# Reshaping a minibinder against a CBS domain-containing protein

The target, a CBS domain-containing protein or one domain of it: MHVRDIMITDVVSCSVAEPLQTAVGKMLDAGVGSVIVTREGNPTGIVTETDVLWEGYDTGRCFENISVEEAMSHPLVTIAPDRTVQSASRKMIDDGIKKLAVVDGLDLVGIITLTDLVSHEDDLLDQAHREEAQRLDWEL

The starting binder, three helices and a tail: SKEEYKEAYDELLDLFREFKRNRNSGFNREEFFEKAFELLDVAKEYYEERGLDFDEDDYIDFMALLFVLAYGEDLPV

Predicted complex (target, then binder):
């Protein structure tokens, strides 16, 4: 099973120059926990709910007065859509993150999250077991 | 042997499923990694018996999938 098979393709994004309040508004409106940040159309960073909480806590400033650039996590951690879900899992552990931007060449094509992996847990484990059994020519 | 590999594989998955069901009792990372590395050794030996190439990175990626499914909510971001 590959990243493209379970990624979310309707990616919510905002510009580095926008206020944090815009990113939060997009999170609330779309029901998502993160927003991809672009600079001149290029994916550059990510703002998560955790980033919002920390920025508000540390600064005490209104979200209108904090830029997305100030609050975002960067550089953006990415994975190609043709990588395995297992390799995406390894990258989440290595970088200590729950969300990866899916980038094909220079194009942002999706986002893959821990929630998506958990939602497909049984299918992922069943397919991994069947693939191993097929490789070894044994019956399940 | 085939039986040893299948048993080790099933034991790791059973351990994983137990941690998922008993999440509040705590995930024993050391026990998980011990079983995972035991399975790795058995898998390598079995692949050698079969004359097949063993890709250790694919196995580590599988271990990472199990770990993320069981423990990933505790990742910082």
């Amino acid at each position: 099973m590959h990243v493209r098979d379970i990624m979310i393709t309707d990616v919510v994004s905002c510009s580095v120059a926008e206020p944090l309040q815009t990113a939060v508004g997009k999170m609330l409106d779309a029901g998502v926990g993160s927003v991809i940040v672009t600079r001149e159309g290029n994916p550059t960073g990510i703002v998560t709910e955790t980033d919002v909480l920390w920025e508000g806590y540390d600064t005490g400033r209104c979200f209108e007065n904090i830029s997305v650039e100030e609050a975002m996590s960067h550089p953006l951690v990415t994975i190609a859509p043709d990588r395995t879900v297992q390799s995406a899992s390894r990258k989440m552990i290595d970088d200590g993150i729950k969300k990866l931007a899916v980038v094909d060449g220079l194009d942002l094509v999706g986002i893959i999250t821990l929630t998506d992996l958990v939602s497909h847990e049984d299918d992922l484990l069943d397919q991994a077991h069947r693939e191993e059994a097929q490789r070894l020519d044994w019956e399940l | 042997s085939k039986e040893e590999y299948k048993e080790a594989y099933d034991e790791l998955l059973d351990l994983f499923r137990e941690f998922k069901r008993n999440r509040n009792s705590g995930f024993n990372r050391e026990e998980f990694f011990e079983k995972a590395f035991e399975l790795l050794d058995v898998a390598k030996e079995y692949y050698e018996e079969r004359g097949l190439d063993f890709d250790e990175d694919d196995y580590i990626d599988f271990m990472a999938l199990l770990f993320v499914l069981a423990y990933g909510e505790d990742l910082p971001v």

The target's site is mostly helical. It runs from Gln86 through Arg90 to Ile93, and from Leu114 to Leu136, with loops carrying Lys98 and Trp138. Every residue named here with a number of 84 or above is the target's, and the rest are the binder's.

All structures are predicted, and all binding outcomes are computed from them rather than measured. Each candidate is built from, and compared with, the best design so far, called the template.

## Asn24Lys, Tyr46Phe and Phe62Leu

Binder Asn24 sits in a loop with no lasting target contact. Tyr46 in helix 2 rests against target Leu136, and Phe62 in helix 3 against Ala128. Would these changes be a step backward?

Yes, predicted binding worsens, and the template stays. Lys24 finds no partner, Phe46 still meets Leu136, and Leu62 only grazes Gln86 and Ala128. Binder Arg50 also loses its hydrogen bond to the Leu136 backbone. The smaller side chain at 62 is a suspect, but this candidate cannot separate the changes.

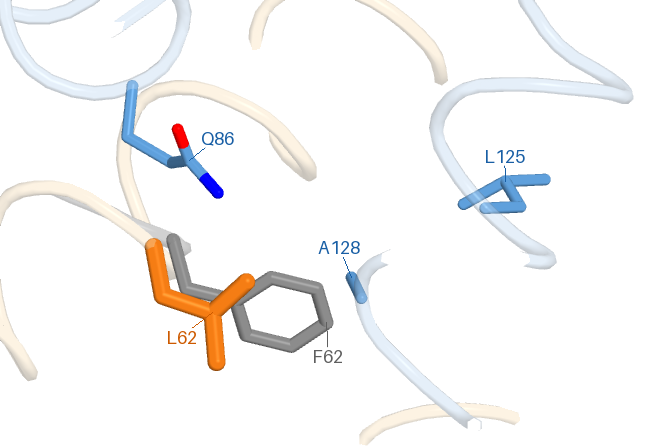
Phe62Leu near target Gln86, Leu125 and Ala128, with the old side chain gray, the new one orange and target residues blue. Each close-up shows one of several predicted models, with close polar atoms joined by dashes; the discussion ignores those that don't recur across predictions.

## Asp58Glu, Val68Leu and Leu75Tyr

In binder helix 3, Asp58 has no steady partner, while Val68 touches target Ser89 and Ile93. Leu75, in the tail, lies against Met92, Gly96 and Lys98, with a backbone hydrogen bond to Lys98. What is the verdict on these changes?

Beneficial, by prediction, and this candidate becomes the template. Glu58 forms a salt bridge with target Arg135. Leu68 keeps the old contacts and adds Met92 and Leu114. Tyr75 holds the backbone bond but now leans on Leu114. A longer reach toward a positive charge and fuller coverage of a hydrophobic patch are both plausible gains, though the credit belongs to the set.

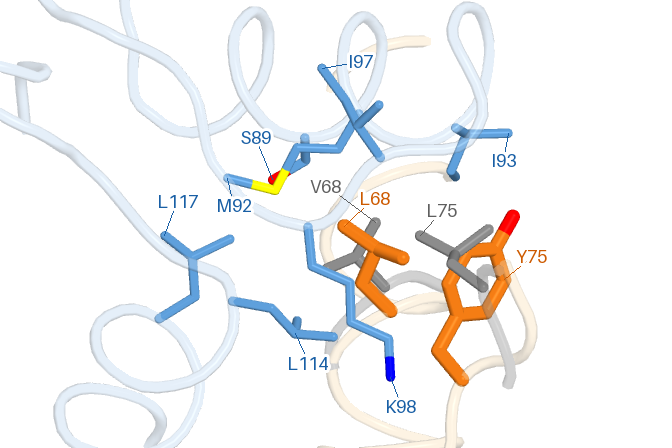
Val68Leu and Leu75Tyr among target Ser89, Met92, Ile93, Lys98 and Leu114.

## Asn28Leu

Binder Asn28, in helix 2, makes no steady contact with the target. Up, down or flat: where does Asn28Leu send binding?

Up, in the model, and Leu28 joins the template. It does not engage the target either, but binder Tyr47 now lies against Glu132 and Arg50 pairs with Asp137, while Glu73 leaves Thr115. Leucine favors a helix more than asparagine does, so it may steady helix 2, which carries Tyr47 and Arg50.

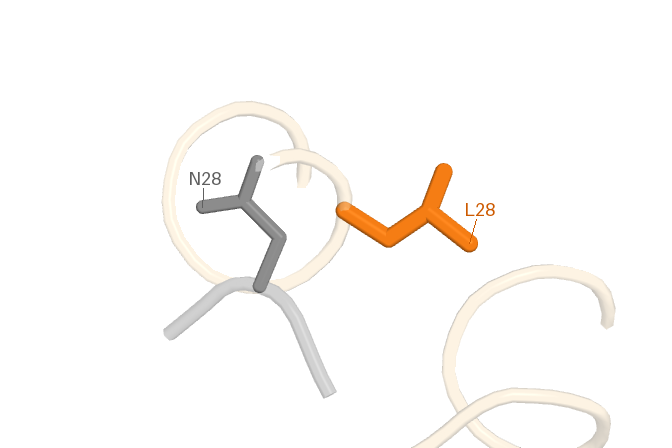
Asn28Leu, with no target residue near enough to draw.

## Tyr59Phe

Binder Tyr59 lies in helix 3 without a lasting target contact. Imagine the template with only Tyr59Phe. How would its affinity compare?

Predicted affinity is higher, and the change is kept. Phe59 also stays off the target, and the only new contact is binder Glu73 returning to Thr115. Dropping the hydroxyl may suit the binder's own packing, but the interface offers little explanation.

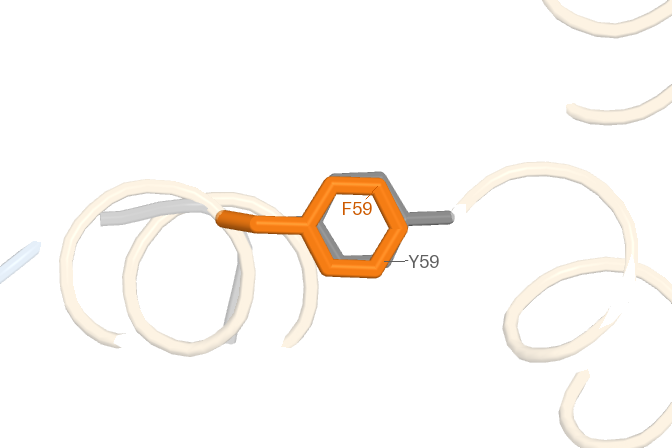
Tyr59Phe, with no target residue within drawing range.

## Leu40Val, Tyr46Phe and Pro76Asn

Neither Leu40 in binder helix 2 nor Pro76 in the tail has a steady target partner, while Tyr46 meets target Leu136. Would these changes set the binder back?

Yes, computed binding worsens, so the template stands. Val40 stays off the target, Phe46 only brushes Leu136, and Asn76 hardly reaches Lys98. Binder Tyr9 gains contact with Glu132 as Tyr47 stops leaning on it, and Glu73 loses its backbone bond to Lys98. A looser tail or a disturbed helix 2 could be responsible.

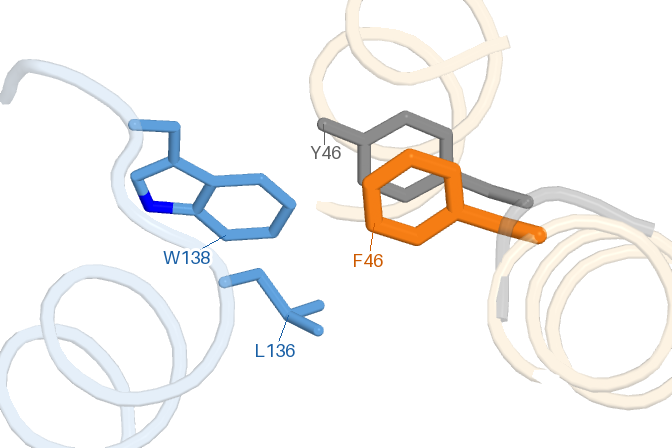
Tyr46Phe beside target Leu136 and Trp138.

## Tyr46Phe

Here the only change removes the hydroxyl from binder Tyr46, the neighbor of target Leu136. What is the verdict?

Detrimental, according to the prediction, and Tyr46 stays. Phe46 still touches Leu136, although binder Tyr47 no longer rests against Glu132. The hydroxyl has no identified hydrogen bond to the target, so it may matter through the binder's own structure or exposure to water. This change could have contributed to both earlier losses that included it.

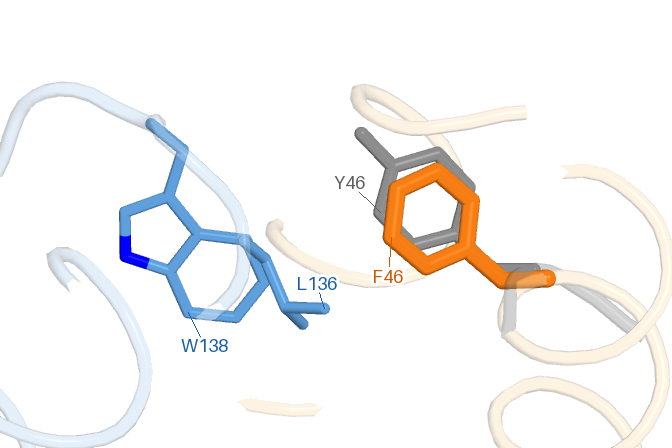
Tyr46Phe as a single change, near target Leu136 and Trp138.

## Asp61Pro, Phe67Tyr and Leu68Val

All three positions are in binder helix 3. Asp61 touches target Gln86 and Ser87 and forms a salt bridge with Arg90. Phe67 meets Ile93, and Leu68 covers Ser89, Met92, Ile93 and Leu114. Does binding go up, go down or stay flat?

Down, by a large predicted margin, and none of the changes is kept. Pro61 retains only Gln86, and both Asp61's and Asp57's salt bridges to Arg90 disappear. Tyr67 still meets Ile93, but Val68 gives up Ser89 and Met92. Proline removes a charge and tends to distort helices, making it a likely cause, though the other changes may share the blame.

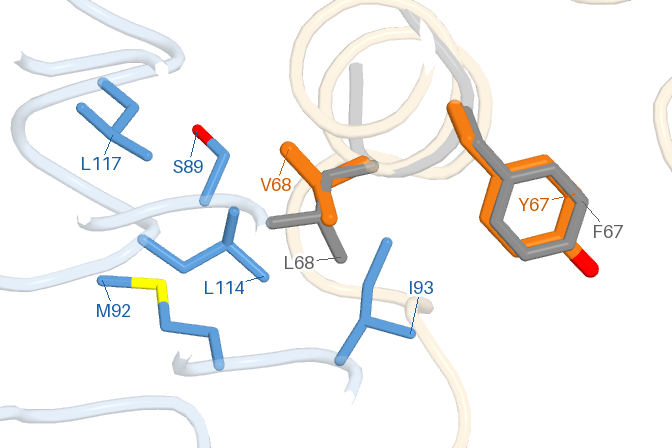
Leu68Val and Phe67Tyr facing target Ser89, Met92, Ile93, Leu114 and Leu117.

## Phe62Leu

Binder Phe62 extends from helix 3 to target Ala128. Picture the template with Phe62Leu alone. How would its affinity compare?

Modelled affinity is far lower, so Phe62 remains. Leu62 makes only glancing contact with Gln86 and Ala128, and the other contacts hold. Alanine's tiny side chain probably leaves a space that an aromatic ring fills and leucine cannot. This also fits the loss in the first candidate.

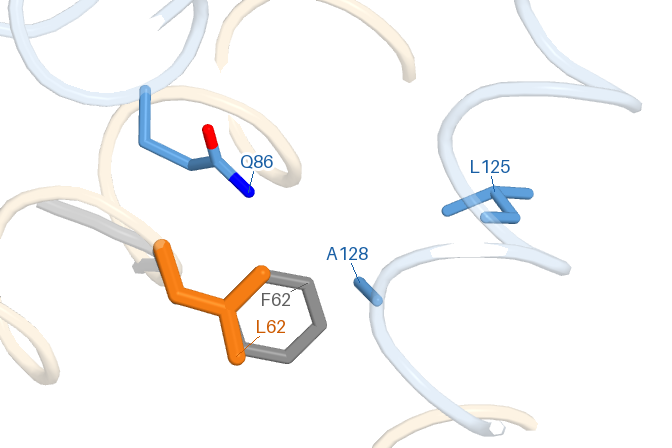
Phe62Leu as a single change, near target Gln86, Leu125 and Ala128.

## Leu13Phe

Binder Leu13, in helix 1, has no steady contact with the target. Would Leu13Phe be a step backward?

Yes, binding is predicted to worsen, and Leu13 is retained. Phe13 does reach target Leu125, and no contact is lost, so the contacts do not explain the result. The ring may crowd a spot that binder Phe16 and Leu69 already cover.

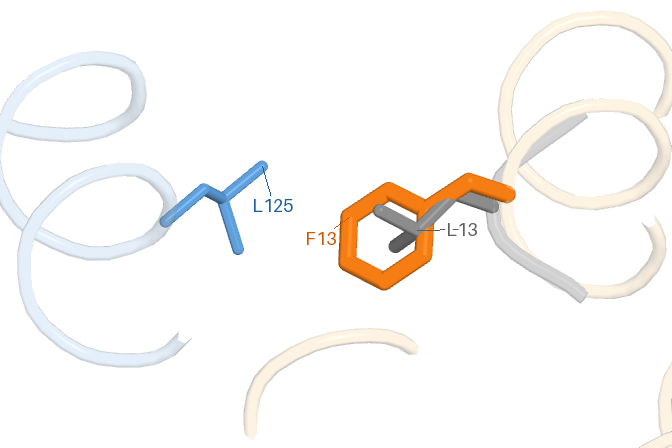
Leu13Phe next to target Leu125.

## Gly26Arg

Binder Gly26, early in helix 2, has no lasting partner on the target. What is the verdict on Gly26Arg?

Neutral in the prediction, which leaves the template as it is. Arg26 finds no target partner either. The position probably has room for a long, charged side chain without offering it anything to bind.

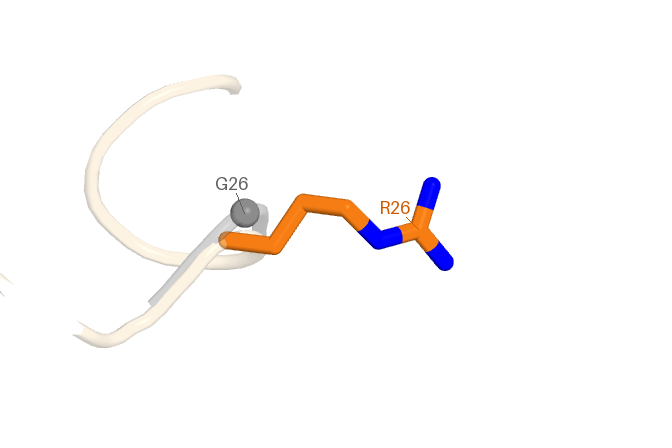
Gly26Arg, too far from the target for any of its residues to appear.

## Leu39Tyr

Binder Leu39 sits in helix 2 and does not steadily touch the target. Up, down or flat for Leu39Tyr?

Down, as computed, and the change is dropped. Tyr39 gains no stable contact, while binder Tyr47 stops lying against target Glu132. The bulkier ring may disturb how the binder's helices fit together.

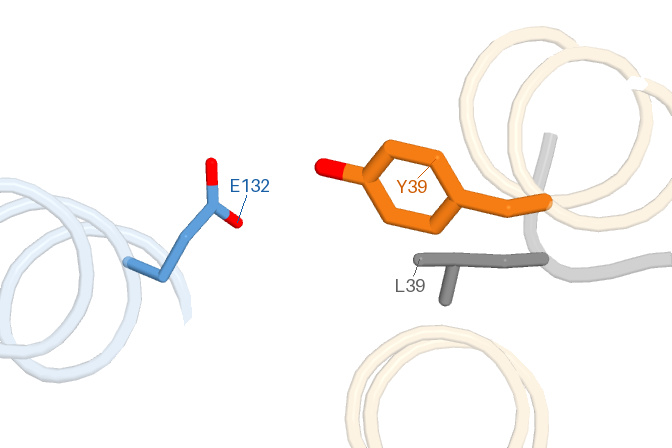
Leu39Tyr with target Glu132.

## Glu30Asp

Binder Glu30, also in helix 2, has no steady target contact. Suppose the template differs only by Glu30Asp. How would its affinity compare?

Predicted affinity is roughly unchanged, and the template keeps Glu30. Asp30 preserves the charge and stays off the target. Tyr47 again loses its packing against target Glu132, this time at no clear cost, so that contact alone is a weak explanation for the earlier losses.

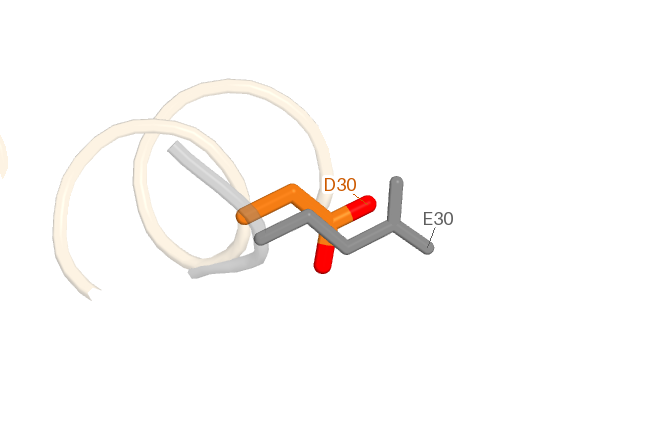
Glu30Asp, with no target residue close enough to show.

## Tyr9Arg

Binder Tyr9, in helix 1, lies against target His129. Would Tyr9Arg be a step backward?

Yes, a large one in the model, and Tyr9 stays. Arg9 forms a salt bridge with target Glu132 but abandons His129. Binder Tyr47 loses its hydrogen bond to Glu132, and Phe67 loses Ile93. Arginine seems to compete for an acid that already has partners while giving up useful ring packing, so the new salt bridge is a poor trade.

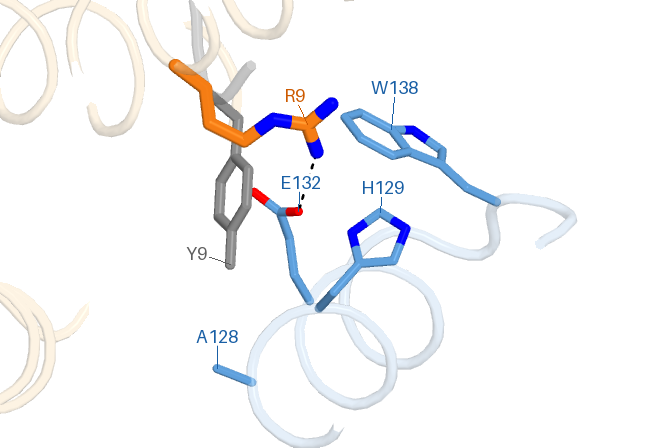
Tyr9Arg among target Ala128, His129, Glu132 and Trp138.

## Lys2Glu

Binder Lys2, at the start of helix 1, rests against target Trp138. What is the verdict on reversing its charge with Lys2Glu?

Neutral, by prediction, so the template is unchanged. Glu2 still meets Trp138. Elsewhere, binder Phe16 gains contact with Glu121 and Arg50 stops resting on Leu136. The contact at position 2 probably relies on the side chain's carbon stretch more than on its charge.

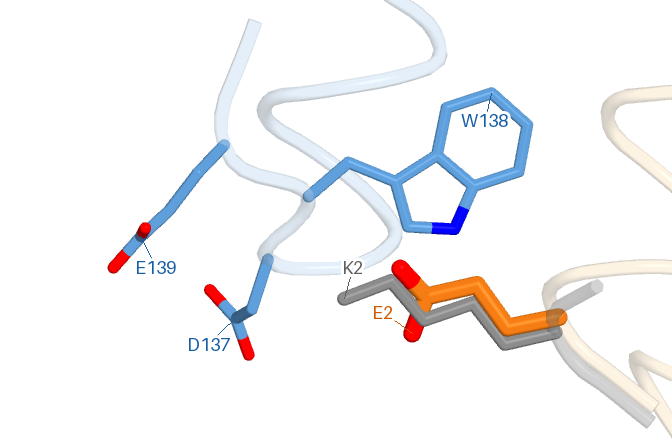
Lys2Glu near target Asp137, Trp138 and Glu139.

## Asp61Thr

Binder Asp61 sits against target Gln86 and Ser87 and pairs with Arg90. Does Asp61Thr move binding up, move it down or leave it flat?

Predicted binding goes sharply down, and Asp61 is kept. The model cannot place this candidate reliably, so its contacts cannot be read. Threonine, like proline before it, lacks the negative charge and is a poorer helix former. Both results suggest that the pairing with Arg90 anchors helix 3, though backbone effects may contribute.

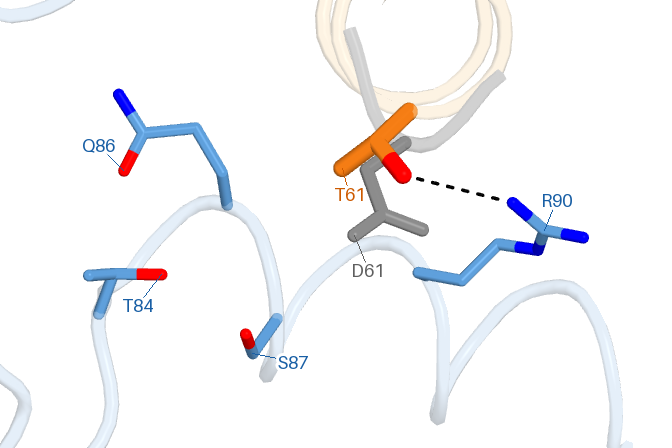
Asp61Thr near target Thr84, Gln86, Ser87 and Arg90.

## Val77Ala

Val77 ends the binder's tail, touching target Gly96, Ile97 and Lys98. Imagine the template with only Val77Ala. How would its affinity compare?

Expected affinity is comparable, and the template keeps valine. Ala77 lets go of Gly96 but still meets Ile97 and Lys98. Side-chain bulk appears to count for little at this terminus.

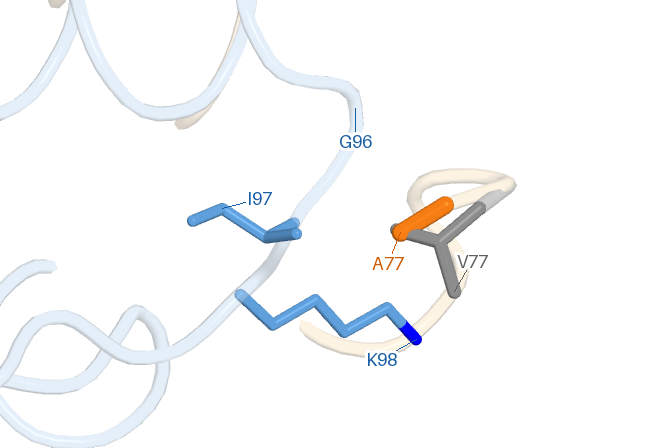
Val77Ala alongside target Gly96, Ile97 and Lys98.

## Phe37Glu

Binder Phe37, in helix 2, makes no lasting contact with the target. Would Phe37Glu set the binder back?

No, in the prediction it is more like standing still, and the change is not carried forward. Glu37 stays clear of the target too. Tolerating an acid in place of a ring suggests that this position is fairly exposed.

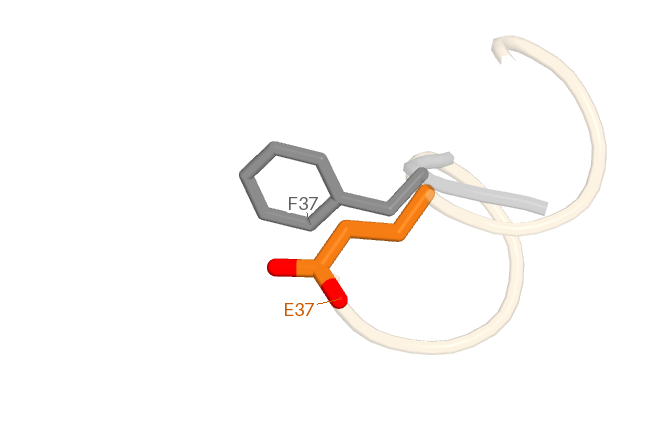
Phe37Glu, with no target residue near enough to include.

## Glu73Pro

Binder Glu73, in the tail, touches target Thr115 and makes a backbone hydrogen bond to Lys98. What is the verdict on Glu73Pro?

Detrimental, as modelled, and Glu73 stays. Pro73 preserves the backbone bond but trades Thr115 for Val118. Its rigid ring may restrict how the tail settles, or the lost charge may matter; the contacts do not decide between these.

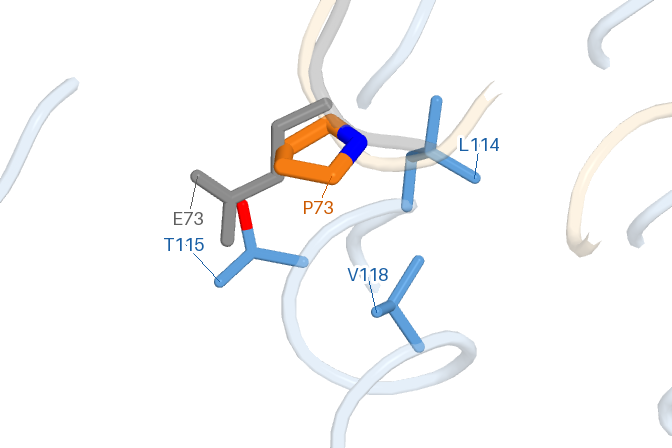
Glu73Pro near target Leu114, Thr115 and Val118.

## The resulting design

The best design overall comes from the Tyr59Phe candidate and also carries Asn28Leu, Asp58Glu, Val68Leu and Leu75Tyr. It is predicted to bind far better than the starting binder, with a confidently modelled interface.

Its sequence: SKEEYKEAYDELLDLFREFKRNRNSGFLREEFFEKAFELLDVAKEYYEERGLDFDEDEFIDFMALLFLLAYGEDYPV

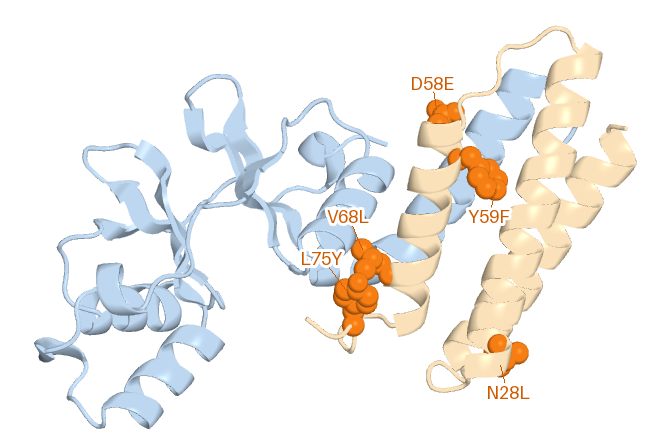
The final complex, with the target pale blue, the binder pale orange and the side chains that differ from the start as orange spheres.

## What this target wants from a binder

The predictions most clearly favor an acid at binder position 61 facing target Arg90, an aromatic ring at 62 over Ala128, and tyrosine at 9 against His129. Each single replacement at these positions brings a large predicted loss. Tyrosine is also preferred to phenylalanine at 46, beside Leu136.

The favored design covers target Met92, Ile93 and Leu114 with Leu68, reaches Arg135 with Glu58, and sets Tyr75 against Leu114, although these gains are only seen together. Binder Tyr5 and Tyr47 hydrogen-bond to Glu132, hydrophobic Leu65 and Leu69 meet the target's helices, and the tail's backbone holds Lys98; the necessity of these contacts is not tested directly.

Away from the target, the predictions favor Leu28 and Phe59, probably through the binder's own structure. Positions 2, 26, 30, 37 and 77 tolerate the changes tried. The predictions argue against bulkier rings at 13 and 39, proline at 73, and any new contact bought by displacing established ones, as with arginine at 9.